# Mutations in a minibinder against an AlpA family phage regulatory protein

Target, an AlpA family phage regulatory protein from Burkholderiales: MSVVKNKGLRPAQAAEKLGIGLSTLWARAKHEADFPRPVKLGSRTTVFLESELDAWLSKRAAQSRGTVTA

Starting binder: MSRKEKIDLLNAASDLYWAIPKGPAAVEEQMDFVKKLGGKKYRRKLESFKNQLLQAFKDDPSDLDRVKRIFGKVADYLENN

Predicted structure:
Amino acid sequence: MSVVKNKGLRPAQAAEKLGIGLSTLWARAKHEADFPRPVKLGSRTTVFLESELDAWLSKRAAQSRGTVTA
Amino acid sequence: MSRKEKIDLLNAASDLYWAIPKGPAAVEEQMDFVKKLGGKKYRRKLESFKNQLLQAFKDDPSDLDRVKRIFGKVADYLENN
Repeated sequence: MSVVKNKGLRPAQAAEKLGIGLSTLWARAKHEADFPRPVKLGSRTTVFLESELDAWLSKRAAQSRGTVTA
Repeated sequence: MSRKEKIDLLNAASDLYWAIPKGPAAVEEQMDFVKKLGGKKYRRKLESFKNQLLQAFKDDPSDLDRVKRIFGKVADYLENN
């Protein structure tokens, strides 16, 4: 089977996918080591990889539902 | 402005992330592009932010945390207005 493509989302789309504001997206990127890293596609083009956003969201959902405190 | 135009504006503002380490000329160029996309509604405020970013470089070129904080304010302003 074909490998699932790893789509790059522009920052506004990445924030929308996560259900957070754009400013919150960047604050998390700055302060959280486990938050997906932005990727430079051109000299001034920023994306976030959809697979990384999905993985991060799934991890946070599991943490919330699992009641584990870190 | 339309939803698509707003998304394009927010994404253009986000590209400041890569312009900041290139220095004030790159930041000015990117802010001018963001101002163009934002049109009359955002022109005065975005000019103010551009001047704040450039002044931060003038005051202390090594204090990128200040520049990044102003970048955060630009994103917040555009998102909420």

All structures and binding effects described here were predicted by computation rather than measured in a laboratory.

1. E79Y, in helix 4 of the binder, made binding less likely by the model than for the starting design, which remained the reference. E79 had rested against target G21 and L22, hydrogen bonding to the backbone of L22 and S23 and to the S23 side chain. A carboxylate suits the exposed amides at the start of a helix, and tyrosine probably could not replace it. The variant could not be placed reliably on the target.

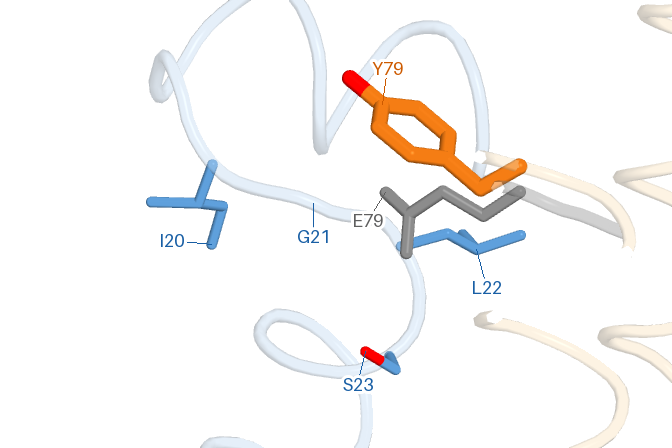
E79Y near target G21, L22 and S23, with the old side chain in gray, the new one in orange and target residues in blue. These views use one predicted model apiece and draw its polar contacts as dashes; the discussion ignores those that don't recur across predictions.

2. D15A and W18Y, both in helix 1, lowered the predicted likelihood of binding and were not kept. D15 had formed a salt bridge with target R10 and hydrogen bonds with T46. W18 had covered target P38, V39, K40 and T46, also hydrogen bonding to T46. Losing a charge and shrinking a ring plausibly weakened this patch, but the variant's placement was uncertain and the two effects could not be separated.

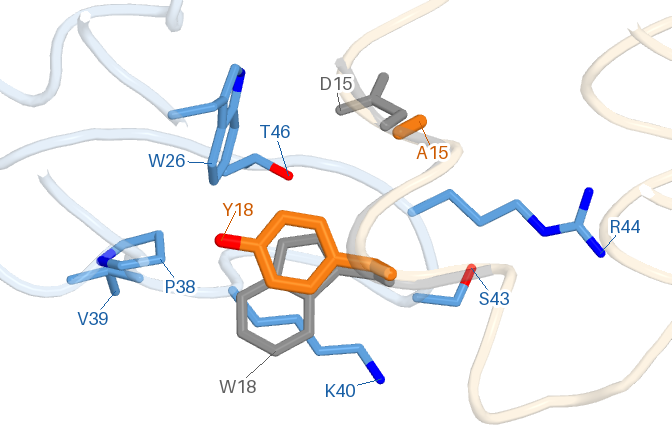
D15A and W18Y, laid onto the earlier design's pose, near target P38, V39, K40 and T46.

3. With D76G, in helix 4, the design was far more likely to bind by the model and became the reference. Aspartate and glycine each only grazed target S23, so the contacts did not explain the gain. One possibility was relief from an unpartnered negative charge close to the binder's own E79.

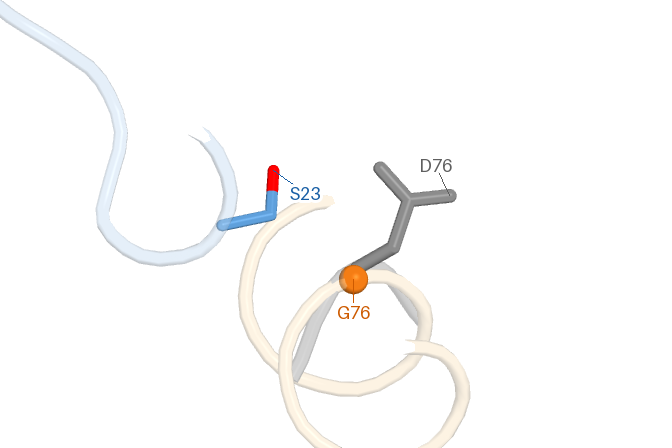
D76G beside target S23.

4. D15E, in helix 1, raised the modelled likelihood of binding and was carried forward. Glutamate kept the contact with target R44 and the hydrogen bonds to T46, while its salt bridge lay with K40 instead of R10. The extra methylene may have let the acid reach this strand more comfortably. Elsewhere, binder F33 met target R44, binder A75 met target S23, and binder K22 lost a hydrogen bond to the target S43 backbone. Binder R69 also came near the like charge of target K30.

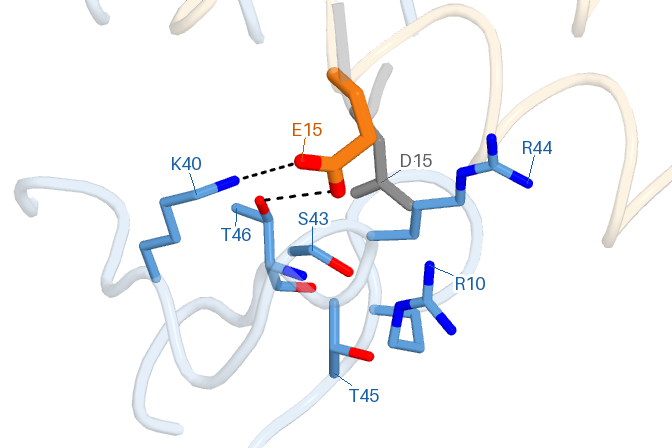
D15E among target R10, K40, R44 and T46.

5. K68Y, in helix 4, gave a design more likely to bind by the model, and it became the reference. Both residues lay against target K30, but tyrosine offered that lysine an uncharged ring, probably a better neighbor than another positive side chain. Binder D65 gained a salt bridge to K30, and the close approach of binder R69 to the same lysine disappeared.

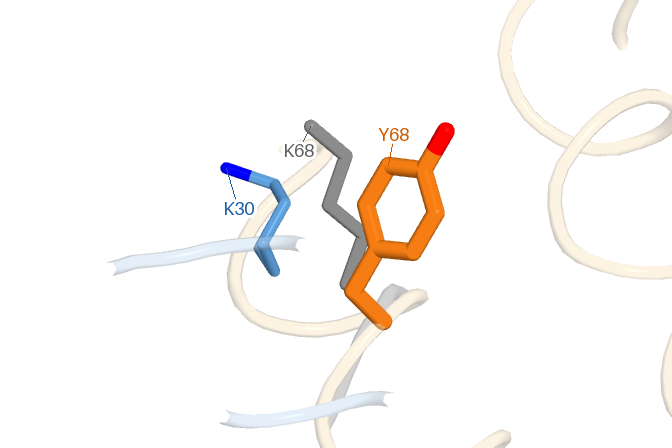
K68Y beside target K30.

6. E79L, in helix 4, made predicted binding far less likely and was dropped. Leucine only brushed target G21 and L22 and made none of the glutamate's hydrogen bonds. Together with step 1, this suggested that the site needed a well-placed hydrogen bond acceptor more than hydrophobic bulk.

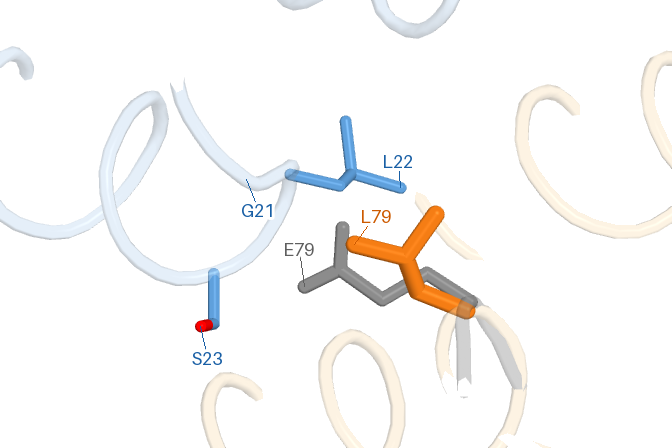
E79L near target G21, L22 and S23.

7. F33Q, in helix 2, left the modelled likelihood of binding about the same, and the reference stood. The phenyl ring had leaned on target R44, which glutamine scarcely reached. Aromatic rings often pair well with arginine, but this pairing appeared to contribute little.

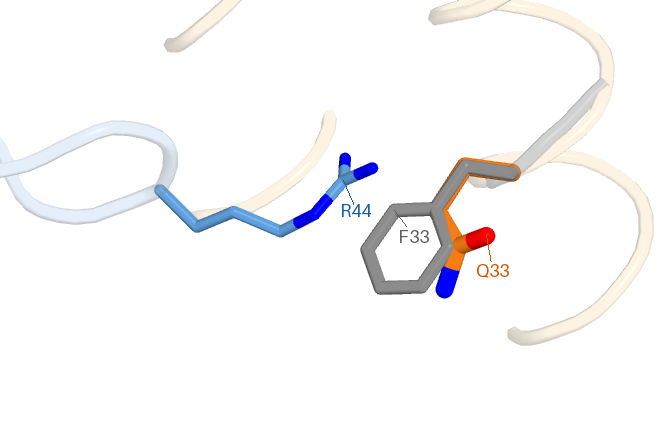
F33Q beside target R44.

8. After A75G, in helix 4, the design was far less likely to bind by the model, so alanine stayed. Its methyl group had fitted against target L22 and S23, whereas glycine kept only a faint contact with S23. The mutation probably left a gap, and glycine's flexibility may also have loosened the helix.

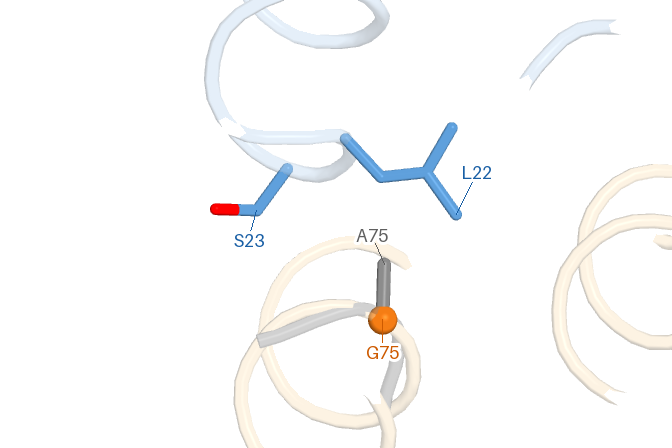
A75G near target L22 and S23.

9. W18F in helix 1 and D65E in helix 4 together made little difference to predicted binding and were not adopted. Phenylalanine still covered target P38, K40 and T46 but lacked the hydrogen bond to T46. Glutamate preserved the salt bridge with target K30 and added a hydrogen bond to H31. Either both mutations were tolerated, or a loss at one site offset a gain at the other.

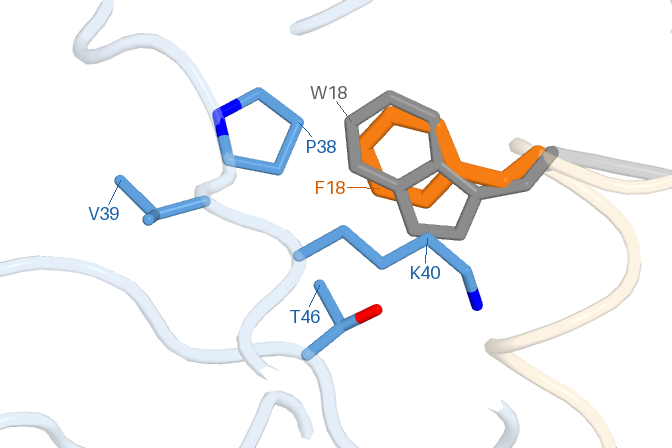
W18F near target P38, V39, K40 and T46.

10. Y17I in helix 1 and G72L in helix 4 made binding more likely by the model, and both entered the reference. Isoleucine touched target W26 and P38, as tyrosine had. Where glycine had hardly reached target S23, L72 made a backbone hydrogen bond to it and laid its side chain against W26 and A27. Binder Y68 also gained packing and a backbone hydrogen bond at target W26, while binder E79 lost its bond to the target S23 side chain. Fuller burial of W26 was a plausible cause, though this step alone could not divide the credit.

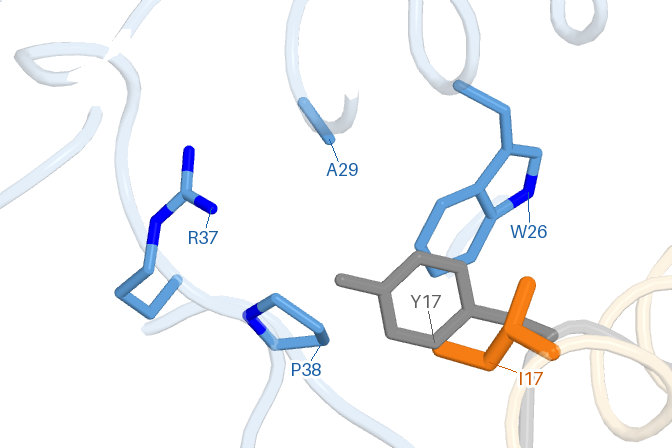
Y17I near target W26, A29, R37 and P38.

11. With I17V in helix 1 and D65L in helix 4, the design was about as likely to bind by the model, and the reference was unchanged. Valine retained target W26 but lost P38, and leucine replaced the salt bridge to target K30 with simple packing. Neither lost interaction seemed essential, although the paired mutations could have masked each other.

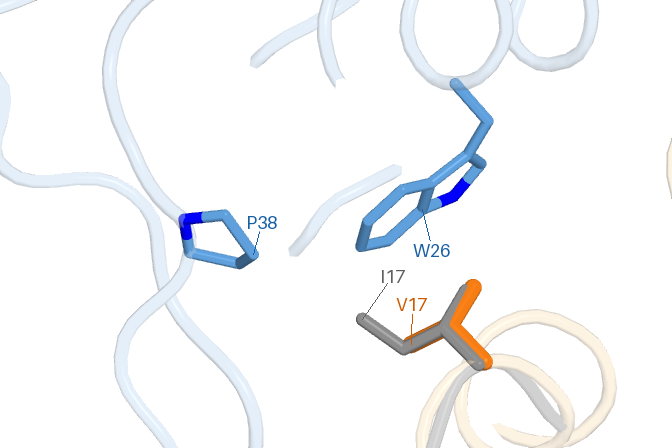
I17V near target W26 and P38.

12. G76T, in helix 4, left the predicted likelihood of binding essentially level and was not kept. Threonine hydrogen bonded to target S23, and binder E79 regained its bond to that serine as binder L72 lost its own. Since threonine served as well as glycine, the gain in step 3 probably came from removing aspartate rather than from any need for glycine.

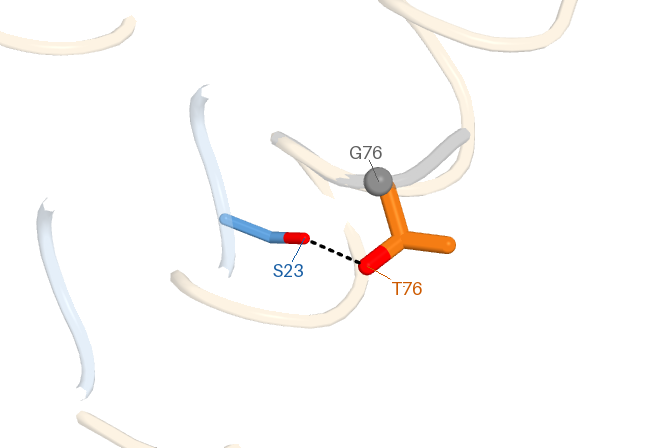
G76T beside target S23.

13. L72G, a reversion in helix 4, made the design far less likely to bind by the model, and leucine was retained. Glycine gave up the packing on target W26 and A27 and the backbone hydrogen bond to S23. Binder Y68 lost its hold on target W26, and binder I17 left target P38, although binder E79 regained its bond to S23. This step isolated one mutation from step 10 and showed that leucine mattered, at least alongside I17, perhaps partly by seating its neighbors.

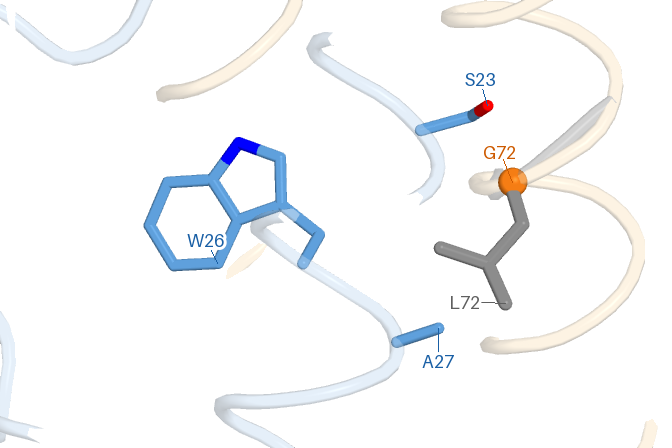
L72G near target S23, W26 and A27.

14. Y68F, in helix 4, scarcely changed the modelled likelihood of binding, so tyrosine remained. Phenylalanine kept the contacts with target W26 and K30 without the hydrogen bond to the W26 backbone, and binder L72 gained packing on target S23. The ring appeared to be the useful part of the residue.

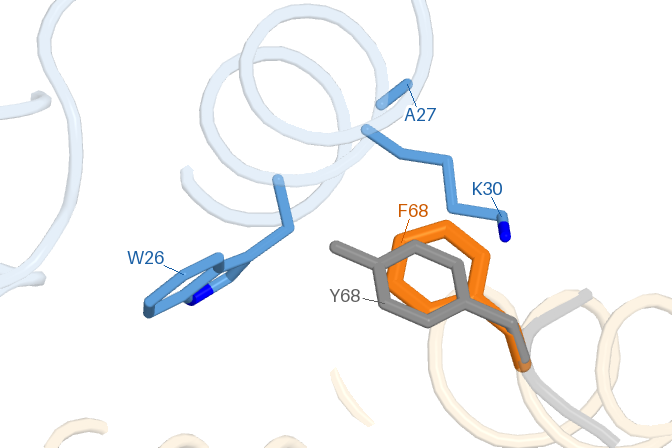
Y68F near target W26, A27 and K30.

15. F71S, in helix 4, sharply reduced the predicted likelihood of binding and was discarded. Phenylalanine had pressed against target W26, while serine found no consistent partner. Binder I17 also lost target P38, and binder L72 lost its hydrogen bond to target S23 as E79 regained one. A small polar residue probably left a hole in the hydrophobic cluster around W26.

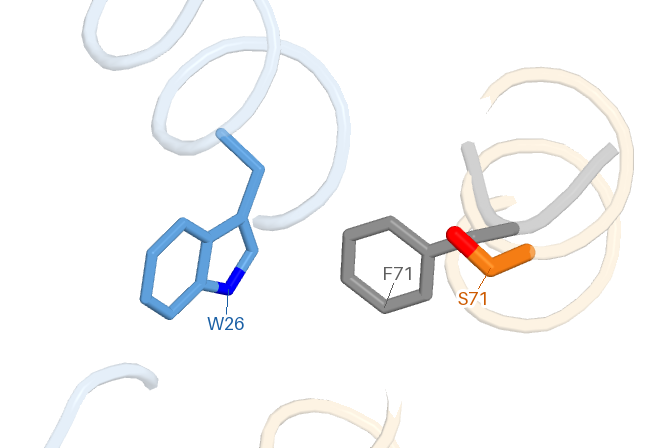
F71S beside target W26.

16. R3K, in helix 1, left the design about equally likely to bind by the model, and the reference stood. Arginine had formed a salt bridge with target E16, whereas lysine made no lasting contact. The bridge therefore seemed dispensable, as ion pairs exposed to water often are.

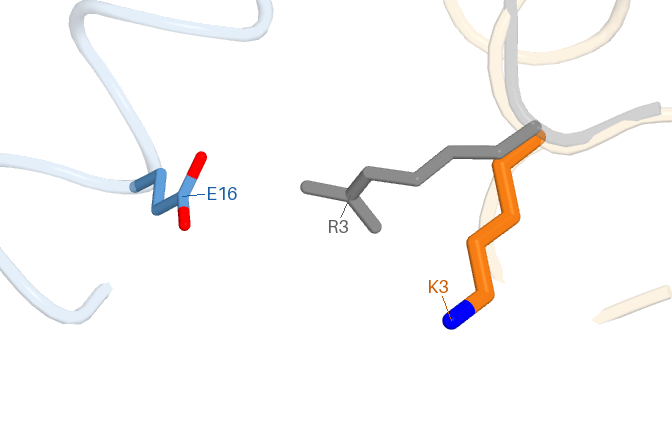
R3K beside target E16.

The best design was the reference established in step 10, carrying D15E, Y17I, K68Y, G72L and D76G. By the model it was far more likely to bind than the start, and its interface was predicted with confidence.

Final binder: MSRKEKIDLLNAASELIWAIPKGPAAVEEQMDFVKKLGGKKYRRKLESFKNQLLQAFKDDPSDLDRVYRIFLKVAGYLENN

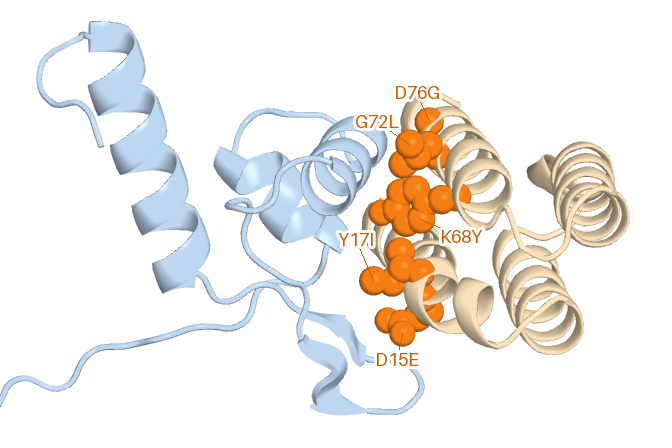
The final complex, with the target in pale blue, the binder in pale orange and side chains that differ from the start as orange spheres.

The predictions favored a binder that surrounded target W26 with hydrophobic side chains: phenylalanine at 71, leucine at 72, an aromatic ring at 68 that also met target K30, and a nonpolar residue at 17. At target L22 and S23 they favored alanine at binder position 75 and a glutamate at 79 that bonded to the backbone. Along the target strands bearing K40 and T46, they preferred glutamate to aspartate at binder position 15, beside an aromatic residue at 18. Binder positions 3, 33 and 65 appeared tolerant of the mutations tried. The choices to avoid were glycine at 72 or 75, serine at 71, leucine or tyrosine at 79, aspartate at 76, lysine at 68, and the pairing of D15A with W18Y.